The target was LA_4332, a nucleoid-associated protein from Leptospiraceae, or possibly one domain of it. The site was a β-sheet face and its exposed edge, flanked by helices, and the binder was a nanobody. All structures and binding effects here were predicted by computation, and none was measured.

Target sequence: MFDKIKNFSEILSNMGSFREKMEEVKKRIASIRVVGDAGAGMVTVTASGEGQITNVFINKQLFDADDNKMLEDLVMAATNDALKKAKEATAYEFQSASGGLDFSEISKMFGGKFG

Starting nanobody, numbered sequentially along the chain: EVQLVESGGGLVQAGDSLRLSCTASGRSISRSAMAWFRQAPGKEREFVSVIFTINGLADYADSVRGRFSISADSAKNTVYLQMNSLKPEDTAVYYCAVRLSLYIGPGDVERTMEHWGQGTQVTVSS

Computed backbone of the complex, before any changes:
Amino acid sequence: MFDKIKNFSEILSNMGSFREKMEEVKKRIASIRVVGDAGAGMVTVTASGEGQITNVFINKQLFDADDNKMLEDLVMAATNDALKKAKEATAYEFQSASGGLDFSEISKMFGGKFG
Amino acid sequence: EVQLVESGGGLVQAGDSLRLSCTASGRSISRSAMAWFRQAPGKEREFVSVIFTINGLADYADSVRGRFSISADSAKNTVYLQMNSLKPEDTAVYYCAVRLSLYIGPGDVERTMEHWGQGTQVTVSS
Repeated sequence: MFDKIKNFSEILSNMGSFREKMEEVKKRIASIRVVGDAGAGMVTVTASGEGQITNVFINKQLFDADDNKMLEDLVMAATNDALKKAKEATAYEFQSASGGLDFSEISKMFGGKFG
Repeated sequence: EVQLVESGGGLVQAGDSLRLSCTASGRSISRSAMAWFRQAPGKEREFVSVIFTINGLADYADSVRGRFSISADSAKNTVYLQMNSLKPEDTAVYYCAVRLSLYIGPGDVERTMEHWGQGTQVTVSS
């Protein structure tokens, strides 16, 4: 029983440290920038590590082609590419910051707010 | 293997302009993050500017915003830094750097960079 009480007290004192570390990781993730593209750069989409789209570029040649379906398909592909890259970069940052700890366990402790 | 060679440095007067070039060999920079850094004597190397070569999106250190302009010519495998309204405090060795992916990592641009040039000296006299 005393060992569990001692472990509980240690967990409580470490929760402040986890919160501070996770806030730092969130700030670092917000600074990540990736570019997804489609059509060999005809459409590019820039995303943050938080998954927010911050820029969309469409080459004027796509408007000259007057093909709405092709434009829509390229925008979708570039957006999905950007989101995939952002997810991968974010996952890598969490893994590096956690020192290889199971992020699923950490996320459960905070109600999934980090994952 | 990527090599970066800077050029265009020199001695100029305050208020003058210079254009630096950085030419890459070995790999295409068309899908890259490229950046300029500078190191003044006795100081730490500092970020100047970064560009995503695929779309031309760029950012700048506050100390140079409005005076410096970064651009890329993927056909020539070259990135440029146009430096206008130069000041004595711009005196430094200027370094070009690249990450061969469309990614800028957390914290700072410097840690993102994979390959570095040898630098070119810029000296701005009063």

The nanobody's CDR3 lay along the sheet edge, with Leu102 and Ile104 hydrogen-bonded, backbone to backbone, to target Val35 and Arg33. CDR2 covered the face around target Thr44 and Thr46, while Arg31 of CDR1 formed a salt bridge with target Asp37. Every substitution was in the nanobody, made on the best design so far, the baseline.

The first mutant was L57Q+I104L. Leu57 had rested against target Thr46 and Asn55, and Ile104 had held target Arg33 through the backbone alone. This binder was a stronger predicted hit than the start. Gln57 kept the packing and added a hydrogen bond to Thr46, while Leu104 kept the backbone bond and also packed against Arg33, which binder Phe52 stopped touching. An amide probably suited the polar patch better than leucine, though either substitution could have supplied the gain. Both entered the baseline.

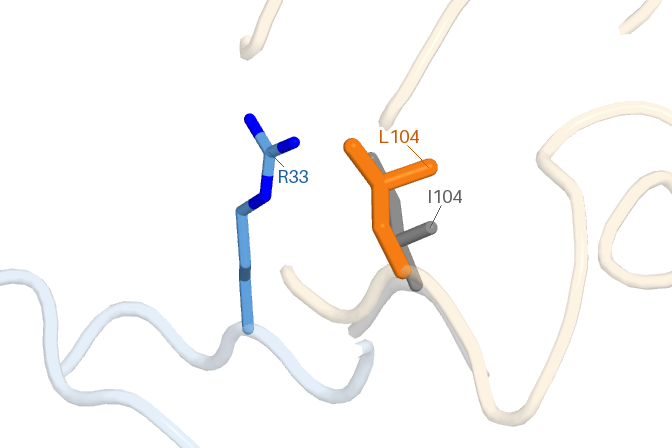
I104L beside target Arg33, with the old side chain gray, the new one orange and the target blue. Each close-up shows one of several predicted models, with close polar atoms joined by dashes; the discussion ignores those that don't recur across predictions.

In I54Y+Y103V, the original Ile54 had touched target Asp37, Gly41 and Thr44, and Tyr103 had lain against target Ile32, Val34 and Ala89. Predicted affinity was far lower than the baseline's. No reliable pose emerged, leaving only inference: tyrosine may have crowded the sheet at 54, and valine may have been too short to cover the hydrophobic patch at 103.

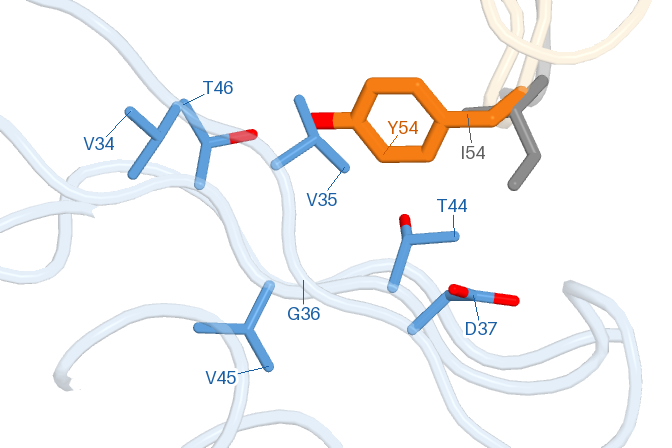
I54Y overlaid on the baseline pose, near target Val35, Asp37 and Thr44.

Q57E+L104Y changed the glutamine bonded to target Thr46 and the leucine lying on target Arg33. The pair was predicted to hinder binding severely, and the nanobody could not be placed with confidence. Glutamate lacks the amide's hydrogen-bond donor and is costly to bury, either of which could have mattered, as could the larger ring at 104.

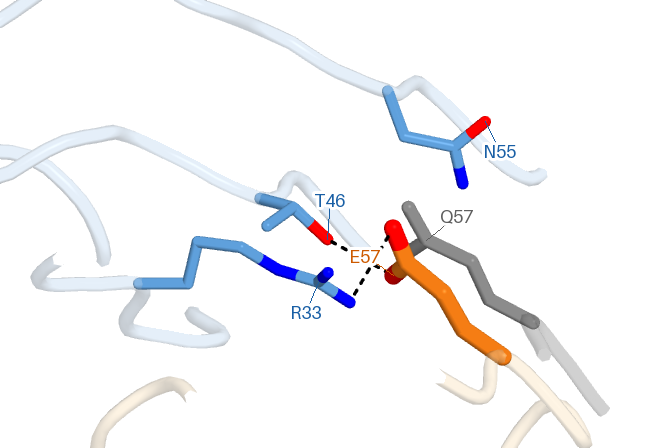
Q57E with target Arg33, Thr46 and Asn55.

Q57M+L102Y altered the same partner of target Thr46, along with Leu102, which held target Val35 by both backbone and packing. It made computed binding much weaker, with no dependable geometry. Methionine would have forfeited the amide's hydrogen bond, and tyrosine may have fitted poorly over Val35.

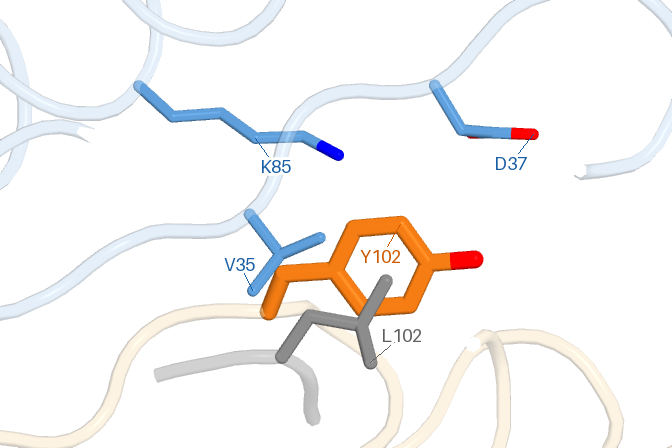
L102Y with target Val35, Asp37 and Lys85.

Next came F52Y+G107L. Phe52 had touched target Val35, and Gly107 had made a backbone hydrogen bond to target Ser31. This binder was a far weaker predicted hit than the baseline, and its position was uncertain. The added hydroxyl may have sat badly beside valine, or the loop may have needed glycine's conformational freedom.

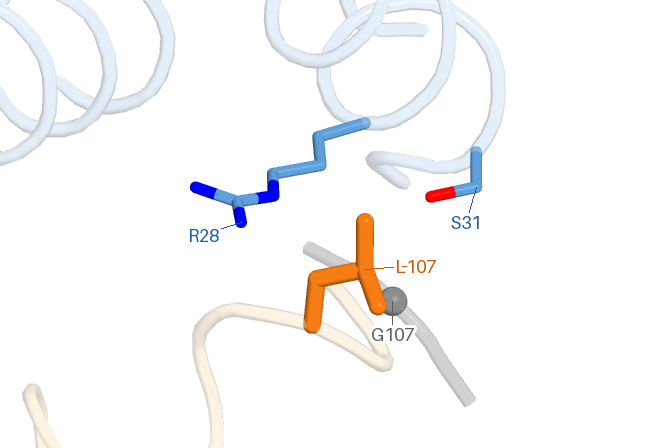
G107L with target Arg28 and Ser31.

F52Y+G107S revisited those contacts with target Val35 and Ser31, this time with a small residue at 107. Modelled affinity was again far lower, without a settled pose. Leucine's bulk alone was therefore an unlikely explanation, but because both mutants carried Tyr52, the hydroxyl and the loss of glycine could not be told apart.

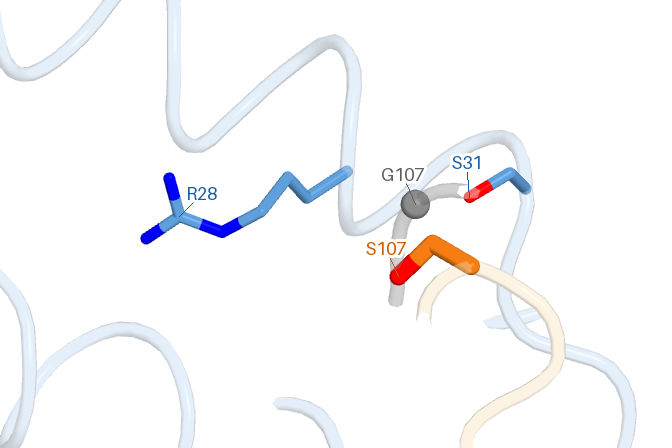
G107S with target Arg28 and Ser31.

Q57T+L104Q replaced the side chains meeting target Thr46 and Asn55 on the face and target Arg33 at the edge. For this binder, the change was expected to hinder binding greatly. No convincing complex formed. Threonine may have lacked glutamine's reach, while a polar residue at 104 may have packed less well along the arginine's aliphatic stem.

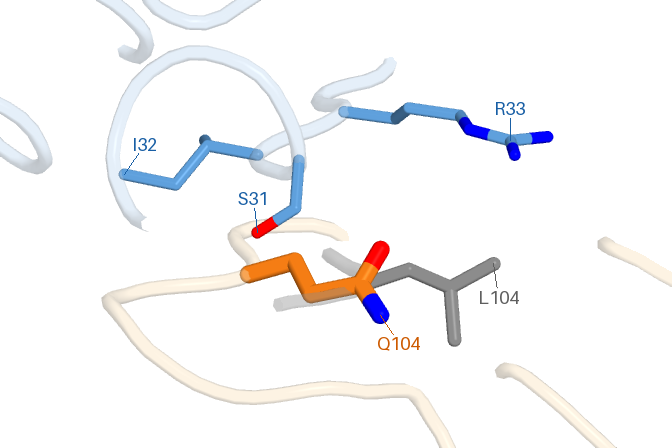
L104Q overlaid on the baseline pose, near target Ser31, Ile32 and Arg33.

Y103F+G107A removed a hydroxyl from the ring on target Ile32, Val34 and Ala89, and added a methyl to the glycine bonded to target Ser31. It made predicted binding far weaker and left the pose unresolved. Such small changes suggested that the hydroxyl, the glycine or both had little tolerance for replacement.

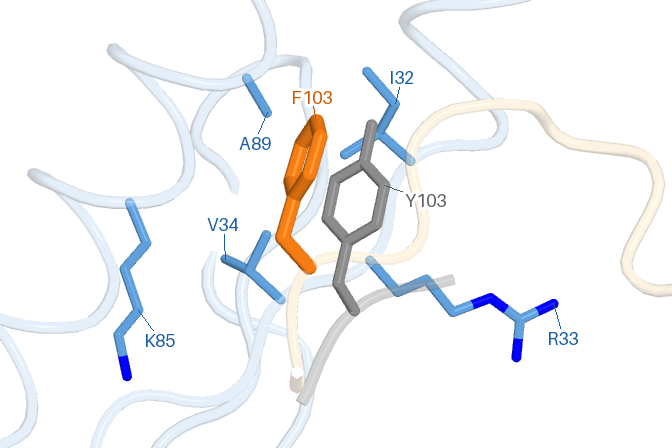
Y103F overlaid on the baseline pose, near target Ile32, Val34 and Ala89.

I54L+D59G lay wholly in CDR2, where Ile54 had packed by target Asp37, Gly41 and Thr44, and Asp59 had formed a salt bridge with target Arg33. The binder was a much weaker computed hit, with no trustworthy placement. Losing the charge pair was a plausible cause, although altered branching at 54 could also have spoiled the fit.

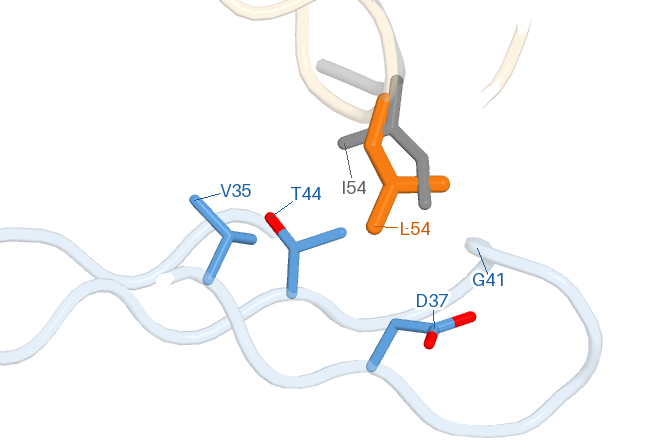
I54L overlaid on the baseline pose, near target Asp37, Gly41 and Thr44.

L104F+G107D changed residues whose backbones had bonded to target Arg33 and Ser31. This variant's predicted affinity fell far below the baseline's, and its binding mode was undefined. An acid might have been expected to suit the site's arginines, but any benefit was apparently outweighed by the ring or the missing glycine.

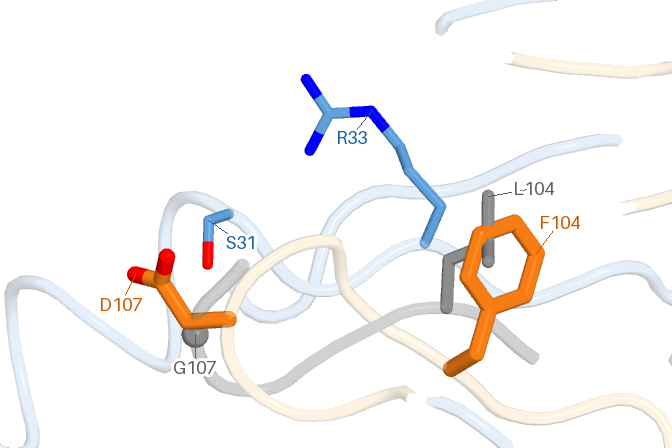
L104F+G107D with target Ser31 and Arg33.

Q57L+P106E restored leucine in place of the glutamine bonded to target Thr46, and replaced a proline nestled against target Arg28, Ile32 and Glu93. It was predicted to hinder binding badly, and no clear pose was found. Leu57 had been tolerated in the starting design, so suspicion fell partly on Glu106, which Glu93 may have repelled.

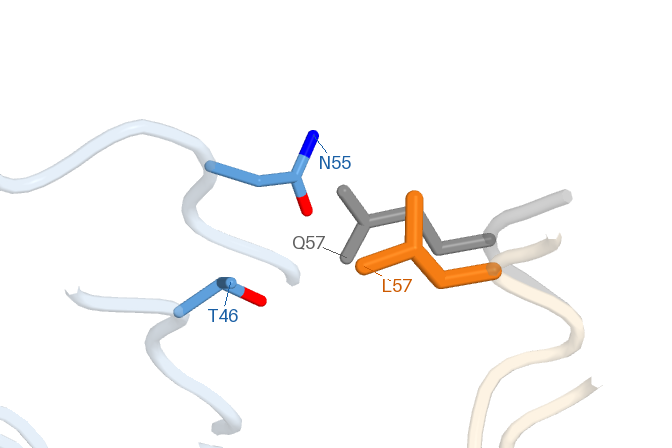
Q57L with target Thr46 and Asn55.

In L104H+G105E, the leucine had lain on target Arg33, while Gly105 had only grazed target Ser31 and Ile32. The substitutions made modelled binding much weaker, leaving no reliable contacts to read. Histidine may have been a poor replacement for aliphatic packing, and an acid at 105 may have come too near target Glu93.

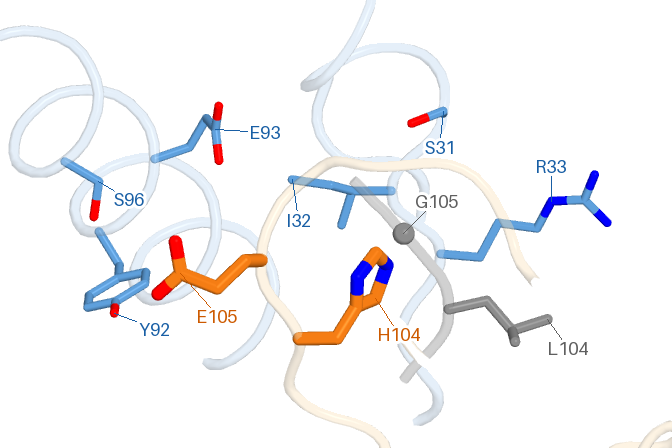
L104H+G105E overlaid on the baseline pose, near target Ser31, Arg33 and Glu93.

L104F+G107E returned to the residues holding target Arg33 and Ser31. This binder was a far weaker predicted hit than the baseline and had no assured orientation. Lengthening the acid brought no rescue, consistent with trouble from Phe104, from losing Gly107, or from both.

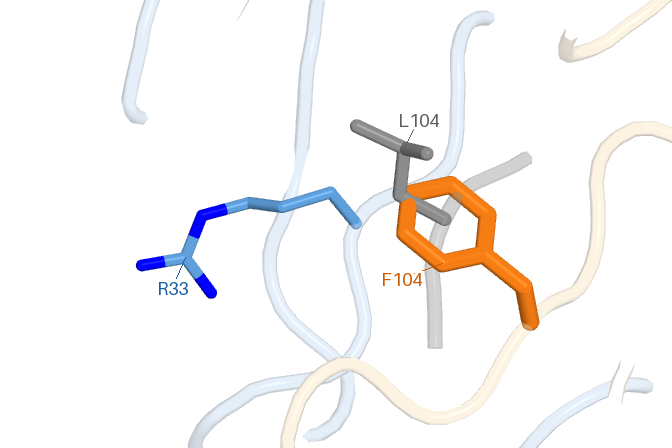
L104F with target Arg33.

In Y103L+L104K, the original Tyr103 had covered target Ile32, Val34 and Ala89, and Leu104 had lain on target Arg33. Computed affinity was far lower than the baseline's, with no secure pose. Leucine may have covered less of the patch, and Lys104 would have set a positive charge beside Arg33.

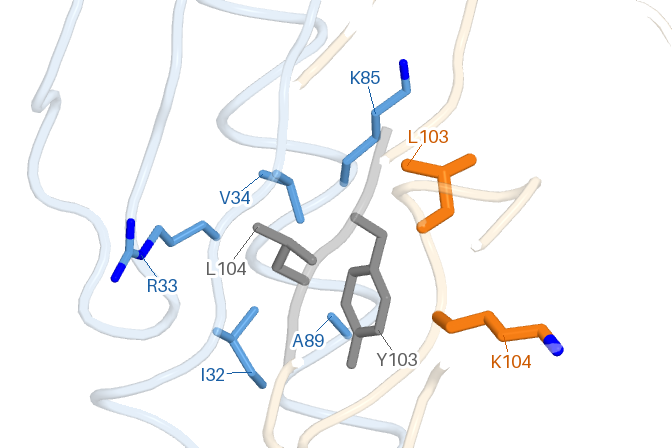
Y103L+L104K overlaid on the baseline pose, near target Ile32, Arg33, Val34 and Ala89.

I54Y+L104F put rings in place of the isoleucine by target Gly41 and Thr44 and the leucine on target Arg33. This pair was predicted to hinder binding severely, and the pose was again doubtful. Both positions may have preferred aliphatic shapes, though neither ring was tested alone.

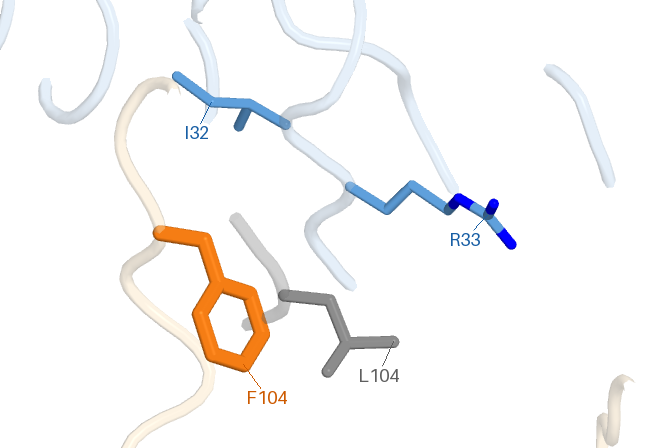
L104F overlaid on the baseline pose, near target Ile32 and Arg33.

Q57Y+G107M replaced the residues hydrogen-bonded to target Thr46 and Ser31. It made predicted binding far weaker. Here the contacts could be read: Tyr57 packed against target Thr46 and Arg33 and hydrogen-bonded to the latter, Met107 touched target Arg28, and binder Phe52 regained Arg33. However, the bonds to Thr46 and Ser31 disappeared, and binder Tyr103 came away from target Val34. The new contacts apparently did not repay those losses.

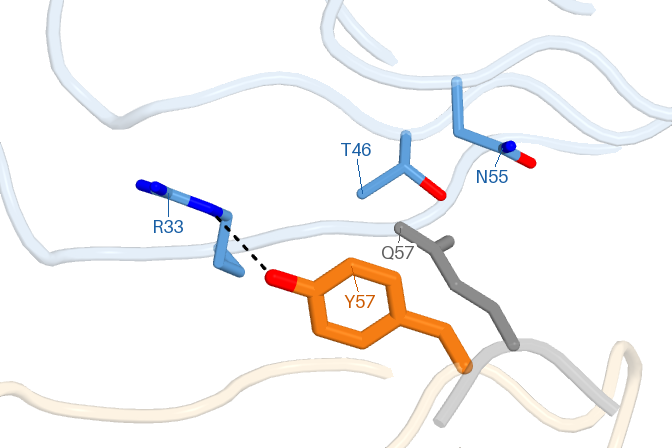
Q57Y with target Arg33, Thr46 and Asn55.

G105I+P106K changed the glycine that had brushed target Ser31 and Ile32 and the proline set against target Arg28, Ile32 and Glu93. This binder was a far stronger predicted hit than the baseline. Ile105 packed against Arg28 and Ser31, and Lys106 made a backbone-to-backbone bond with Ser31 as binder Gly107 lost its own bond there. Lys106 also lay along target Arg33 despite their like charges. Binder Tyr103 gained a hydrogen bond to Glu93, and Phe52 touched Arg33 again. Proline has no backbone NH, so replacing it plausibly extended the strand pairing while isoleucine took over the packing. Their contributions were not separated, and both were carried forward.

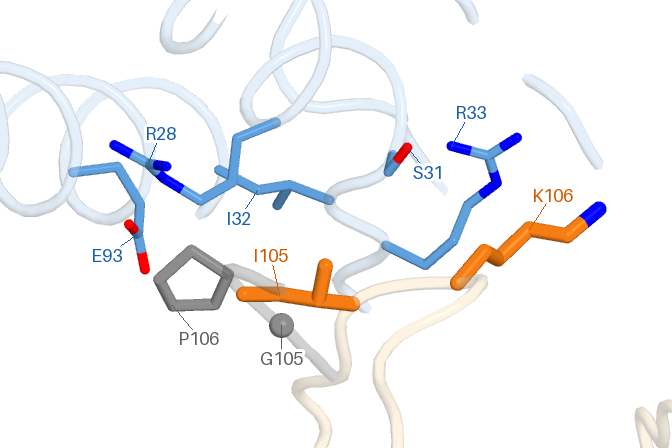
G105I+P106K, with the earlier binder overlaid on the mutant's pose, near target Arg28, Ser31, Arg33 and Glu93.

A33T+D108E involved nanobody Ala33 in CDR1 and Asp108 in CDR3, neither of which had touched the target consistently. The variant's predicted affinity was higher than the baseline's. Glu108 packed against target Arg28 and formed a salt bridge with it, and binder Lys106 added packing against target Ser31. Glutamate's extra methylene probably brought the charge within reach. Thr33 still made no steady contact, but an indirect contribution could not be excluded. Both were kept.

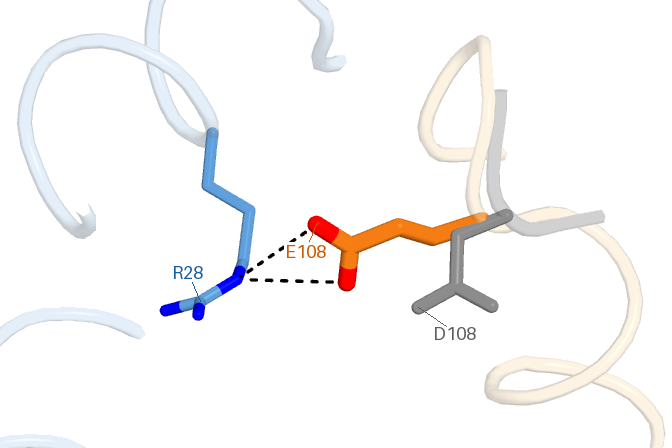
D108E with target Arg28.

The best design overall was A33T+L57Q+I104L+G105I+P106K+D108E, predicted to bind far better than the start through a confidently modelled interface.

Final sequence: EVQLVESGGGLVQAGDSLRLSCTASGRSISRSTMAWFRQAPGKEREFVSVIFTINGQADYADSVRGRFSISADSAKNTVYLQMNSLKPEDTAVYYCAVRLSLYLIKGEVERTMEHWGQGTQVTVSS

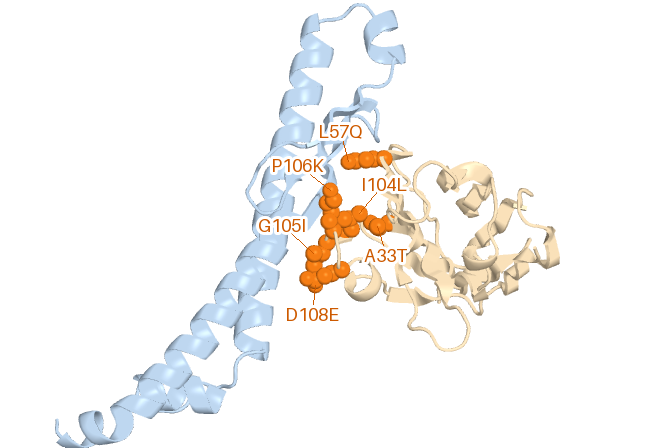
The final complex, with the target pale blue, the nanobody pale orange and the side chains changed from the start as orange spheres.

Taken together, the predictions favored a CDR3 whose backbone at 102, 104 and 106 paired with target Val35, Arg33 and Ser31. They favored leucines at 102 and 104, tyrosine at 103 to cover target Ile32 and Ala89 and bond to Glu93, and Ile105 together with Lys106, which offered a free backbone NH. A long acid at 108 suited target Arg28. On the sheet face, they favored hydrophobic Phe52 and Ile54, the amides of binder Asn55 and Gln57 against target Thr44 and Thr46, and binder Arg31 opposite target Asp37.

They disfavored mutants with aromatic, polar or charged residues at 104, acids at 105 or 106, or replacements for Tyr103, Gly107 or Asp59. Because every substitution came in a pair, these remained cautions about combinations, with the blame for any single residue uncertain.